Student: The nanobody covers a surface of helices, strands and loops on a DUF2501 domain-containing protein from Hyphomicrobiales, possibly a single domain of it.

The target is: MSFLLKPFCALGALVSVLSAGPGALAQTQADQLAVAYQSGRNQLGILAYCNEKGHIGADVVEIQKKMLGLIPAPADKSGGDAAEAQGKKGTIAMMGITQDIETIAKAQNASAATYCKQIGDVVKQAGAALPK

The starting binder is: EVQLVESGGGLVQPGGSLTLSCAASGSSIRVLNMAWYRQAPGKKRELVAGISGAGLPVYMDSVKGRFTISRDNAKNSVYLQMNSLRAEDTAVYYCAAGVLRRGPGPRVEQYWGQGTLVTVSS

Tutor: Every structure and outcome here is predicted, and none is measured. Numbering runs sequentially along each chain, not by an antibody scheme. Residues are the binder's unless I say target, and each variant builds on the best design so far, the template.

Student: If we make p.Gly53Arg + p.Ala54Ser + p.Leu56Ala, do we lose predicted affinity?

Tutor: Yes, predicted affinity falls sharply. In CDR2, Ser54 gains a hydrogen bond to target Gln43 and Arg53 makes only glancing contacts, while the shorter Ala56 loses target Ile46. CDR3 also slips off target Ile71 and Pro72.

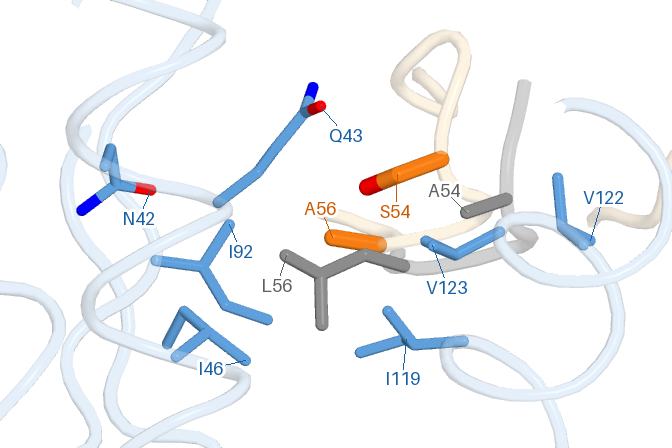
Here are p.Leu56Ala + p.Ala54Ser, old side chains gray and new orange, with target Gln43, Ile46 and Ile119 in blue. Only one of the repeated predictions is pictured each time, with dashes for its possible hydrogen bonds; the text counts only contacts that most of the models share.

Student: Does p.Gly50Leu + p.Ser52Leu favour modelled binding or disfavour it?

Tutor: It strongly disfavours modelled binding. Leucine cannot keep Ser52's hydrogen bond to target Gln43, and both new side chains merely brush target Met94. The pose moves, taking Leu56 off target Ile46.

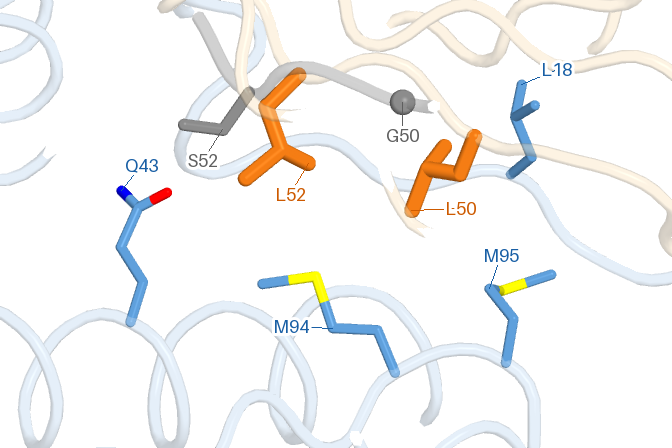
This shows p.Gly50Leu + p.Ser52Leu with target Gln43, Met94 and Met95.

Student: I'm curious whether p.Ile51Pro + p.Leu56Ile is predicted to hold the target more firmly.

Tutor: No, far less firmly, by prediction. No reliable pose emerges, so the new contacts are unknown. Proline may distort the start of CDR2, but neither mutation is isolated.

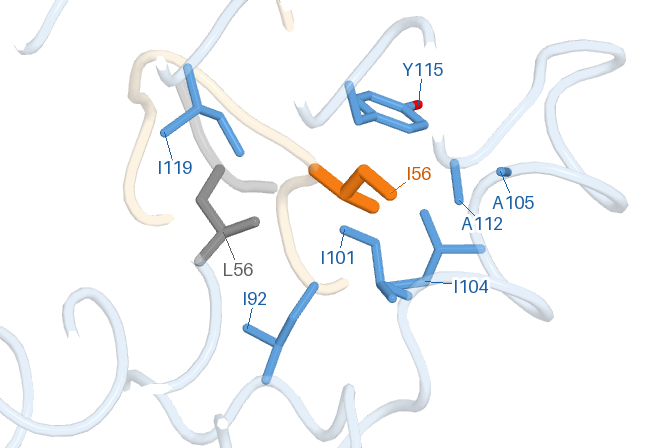
Overlaid on the earlier pose, p.Leu56Ile appears with target Ile92, Tyr115 and Ile119.

Student: Would you expect p.Gly53Arg + p.Ala54Ser + p.Gln110Trp to help engagement?

Tutor: Yes, it should help, and this becomes the template. Gln110 in CDR3 has no stable partner, whereas tryptophan's broad ring lies against target Gly21 and Pro22, and the residue hydrogen-bonds to target Gln32. Ser54 adds a hydrogen bond to target Gln43, while Arg53 only grazes the surface. The credit may be shared.

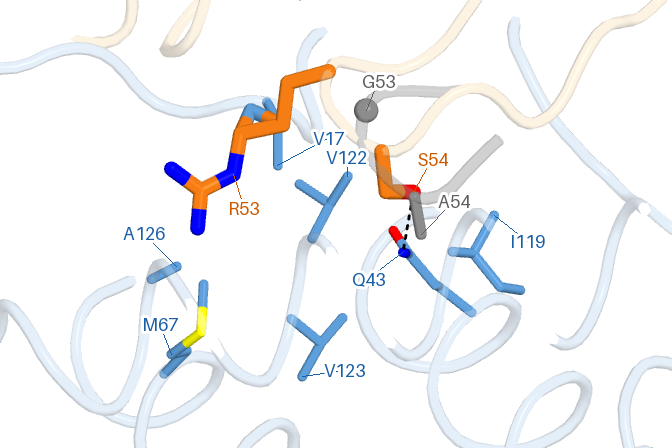
This shows p.Gly53Arg + p.Ala54Ser with target Gln43, Met67 and Val122.

Student: If we make p.Ser54Ala + p.Leu56Ile + p.Trp110Gln, do we lose predicted affinity?

Tutor: Yes, predicted affinity falls. Ile56 keeps leucine's hydrophobic partners, but Ser54's hydrogen bond and Trp110's contacts disappear, so the two reversions plausibly contribute.

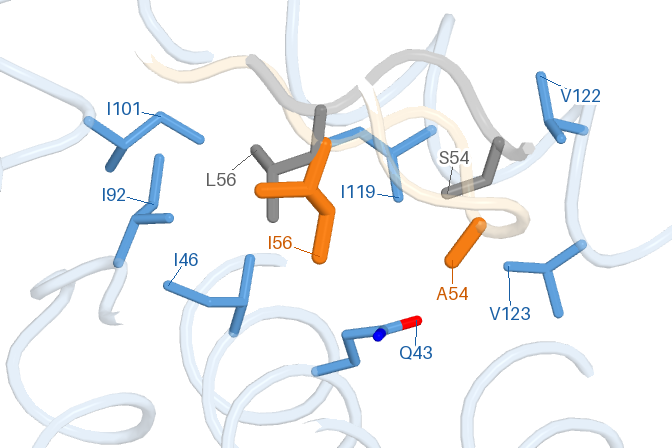
Here p.Ser54Ala + p.Leu56Ile appear with target Gln43, Ile46 and Ile92.

Student: Does p.Leu56Ala alone favour modelled binding or disfavour it?

Tutor: It heavily disfavours modelled binding, leaving no trustworthy pose. Leu56 nestles among target Ile46, Ile92 and Ile119, and alanine is probably too short to fill that hydrophobic patch.

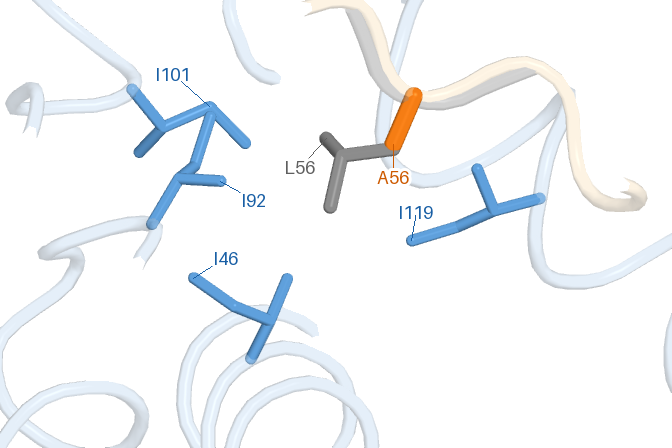
Overlaid on the earlier pose, p.Leu56Ala appears with target Ile46, Ile92 and Ile119.

Student: Is p.Ile51Ala predicted to bind more firmly than the template?

Tutor: No, the prediction is much weaker, without a dependable pose. Ile51 only skims target Met94 and Met95, so contacts don't explain this. Perhaps it braces CDR2 from within.

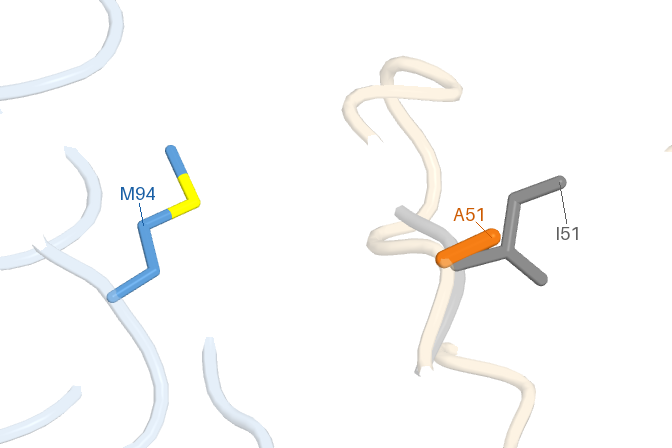
This shows p.Ile51Ala with target Met94.

Student: Would you expect p.Val58Ala + p.Arg101Tyr + p.Arg102Ser to help?

Tutor: No, it should hinder engagement greatly. Trimming Val58 loses target Ile92, and replacing Arg102 in CDR3 loses target Leu70. Position 101 has no lasting contact either way. Both packing losses could matter.

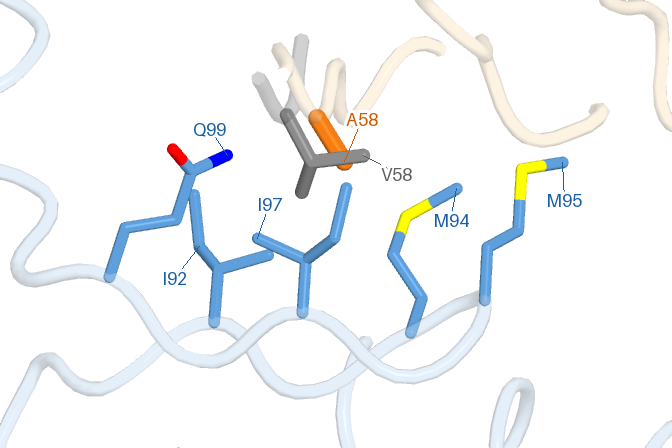
Here p.Val58Ala appears with target Ile92, Met94 and Ile97.

Student: Does p.Leu32Phe + p.Pro106Val + p.Tyr111Gly cost predicted affinity?

Tutor: Yes, predicted affinity drops. Val106 keeps target Pro72 and adds target Leu33, while positions 32 and 111 stay unengaged. The cost may come from the shifted pose, which breaks hydrogen bonds from CDR3 to target Gln29 and Gln32.

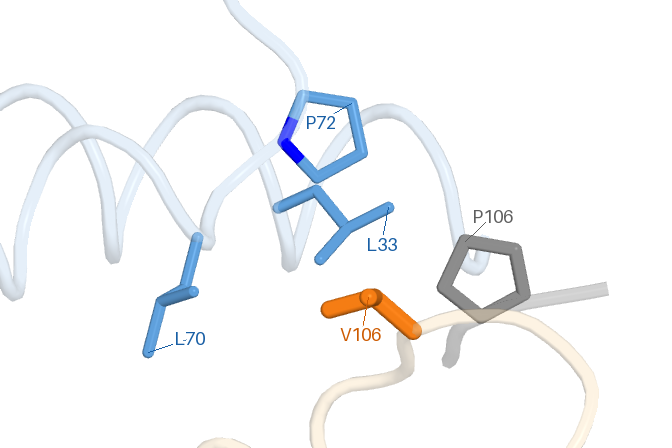
This shows p.Pro106Val with target Leu33, Leu70 and Pro72.

Student: Does p.Leu32Ile favour modelled binding or disfavour it?

Tutor: Neither, the prediction suggests, so the template stays. This CDR1 position goes from no stable contact to brushing target Ala36. New packing on target Met95 may offset losses elsewhere, including Trp110's hydrogen bond.

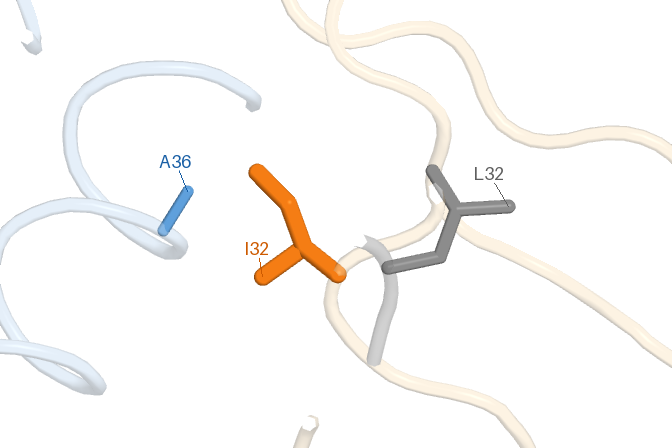
With the old binder overlaid on the new pose, p.Leu32Ile appears beside target Ala36.

Student: I wonder whether p.Asn33Gln + p.Gly55Ile + p.Leu100Val gives a firmer predicted hold.

Tutor: No, the predicted hold is about as firm, and the template stands. Gln33 hydrogen-bonds to target Ser39, and Ile55 rests against target Gln118, Ile119 and Val122. However, shortening Leu100 gives up target Ile71 and Pro72. Gains and losses may cancel.

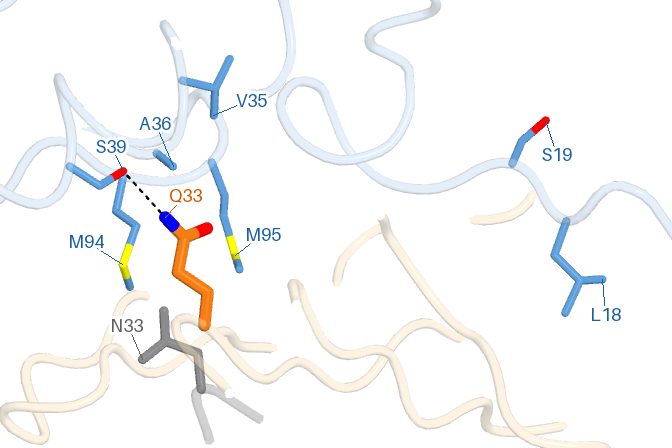
Here p.Asn33Gln appears with target Ser39, Met94 and Met95.

Student: Would you expect p.Asn33Pro + p.Arg101Ile to help engagement?

Tutor: No, it should hinder it severely. Position 33 still grazes target Met95, and 101 remains unengaged. Trp110 loses its hydrogen bond, but that also happens in neutral variants, so contacts explain little. Proline may strain CDR1's backbone.

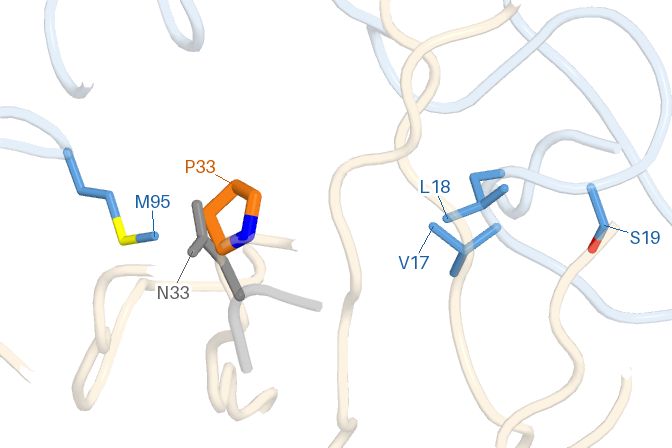
This shows p.Asn33Pro with target Leu18 and Met95.

Student: If we make p.Arg53Phe + p.Gly55Ala + p.Gly98Asp, do we lose predicted affinity?

Tutor: Yes, predicted affinity falls, although Phe53 now leans on target Met67. Ala55 makes only faint contact and Asp98 nothing steady. Contacts offer no clear cause, though replacing two glycines could restrict the loops.

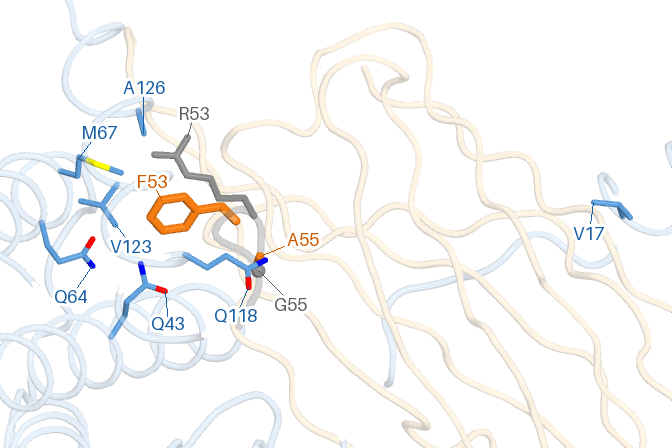
Here p.Arg53Phe + p.Gly55Ala appear with target Met67 and Gln118.

Student: Does p.Asn33Asp + p.Gly105Glu favour modelled binding or disfavour it?

Tutor: It favours modelled binding, and both mutations join the template. Where Asn33 just brushes target Met95, Asp33 sits against it and hydrogen-bonds to target Ser39, whose hydroxyl suits a carboxylate. Glu105 in CDR3 finds no steady partner, but its contribution cannot be separated.

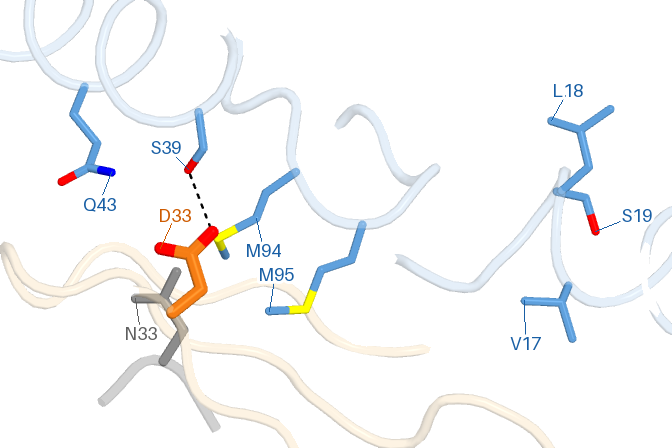
This shows p.Asn33Asp with target Ser39 and Met95.

Student: I'm curious whether p.Ser28Phe is predicted to leave the target more firmly bound.

Tutor: Yes, more firmly in the prediction, so it carries forward. Neither residue at this CDR1 position steadily touches the target, suggesting an indirect effect. As the pose adjusts, framework Tyr37 meets target Leu25, while Trp110 gains packing on target Met95 and a backbone hydrogen bond to target Gln32.

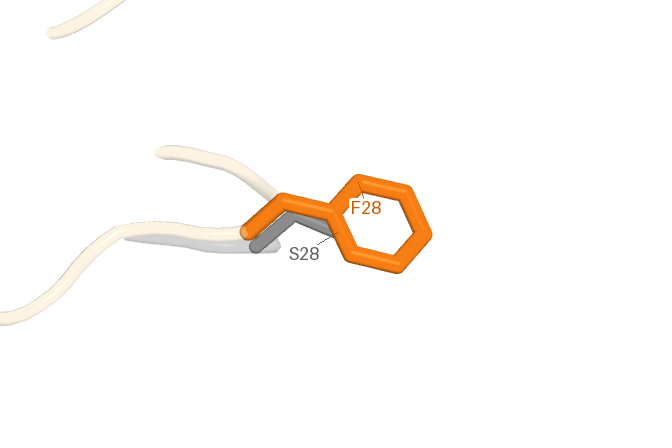
Here p.Ser28Phe has no target residue near enough to draw.

Student: Would you expect p.Leu56Glu + p.Val108Ile + p.Glu109Gly to help?

Tutor: No, it should hinder engagement greatly. Glu56 keeps leucine's neighbours but puts a charge among target isoleucines, which is probably costly. Ile108 trades target Ala36 for target Gln32, and position 109 stays marginal; either could also contribute.

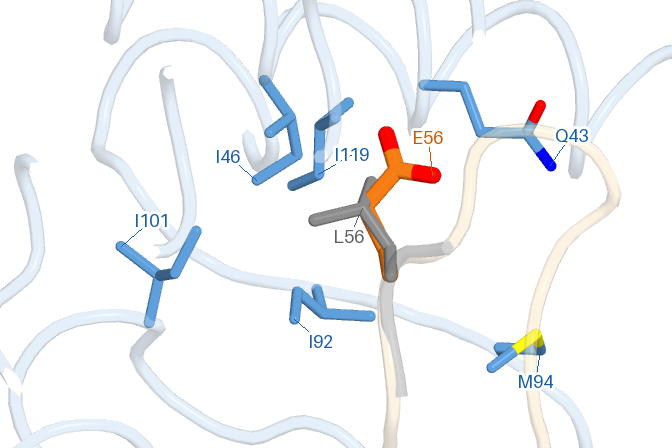
This shows p.Leu56Glu with target Ile46, Ile92 and Ile119.

Student: If we make p.Leu32Lys + p.Gly50Ala, do we lose predicted affinity?

Tutor: Yes, predicted affinity falls. In this template Leu32 rests on target Ile71, which lysine scarcely reaches. Ala50 makes closer contact with target Met94 and Met95, but Tyr37 and Leu100 lose their packing. Charge at 32 or crowding at 50 might be responsible.

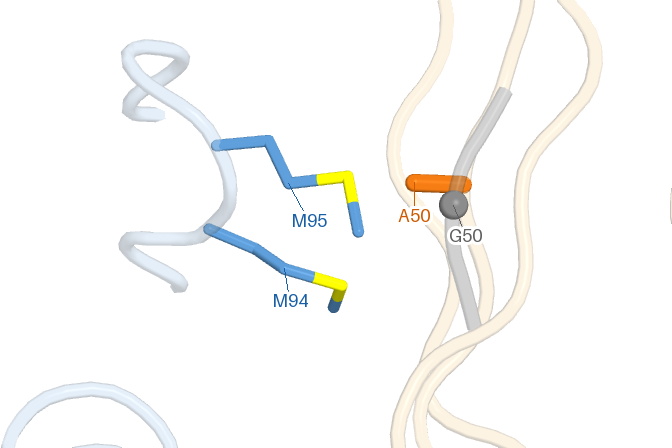
Here p.Gly50Ala appears with target Met94 and Met95.

Student: Which design comes out best?

Tutor: The one carrying p.Ser28Phe + p.Asn33Asp + p.Gly53Arg + p.Ala54Ser + p.Gly105Glu + p.Gln110Trp. It is predicted to bind far better than the start, with a confidently modelled interface.

Its sequence is: EVQLVESGGGLVQPGGSLTLSCAASGSFIRVLDMAWYRQAPGKKRELVAGISRSGLPVYMDSVKGRFTISRDNAKNSVYLQMNSLRAEDTAVYYCAAGVLRRGPEPRVEWYWGQGTLVTVSS

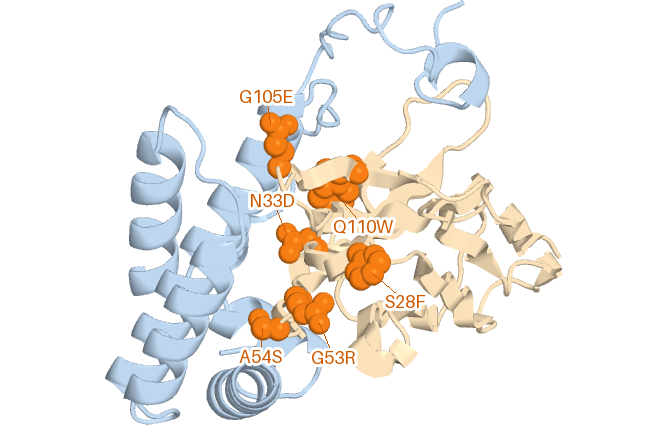
The whole complex shows the target pale blue, the binder pale orange and the mutated side chains as orange spheres.

Student: So what does this target want from a binder?

Tutor: The predictions favour a hydrophobic centre in CDR2, with Leu56 among target Ile46, Ile92 and Ile119, Val58 against target Ile92, Met94 and Ile97, and Ile51 retained, probably as support. Hydrogen bonds surround it, from Asp33 to target Ser39, Tyr59 to target Gln99, and framework Phe67 and Thr68 to target Gln108.

They also favour designs with a large aromatic at 110, against target Gln32 and Met95, and phenylalanine at 28, away from direct contact. They argue against shrinking Leu56 or Ile51. Less certainly, because those mutations come in combinations, they disfavour charge at 56, a smaller residue at 58, bulk at 50 and 52, and proline at 33 or 51.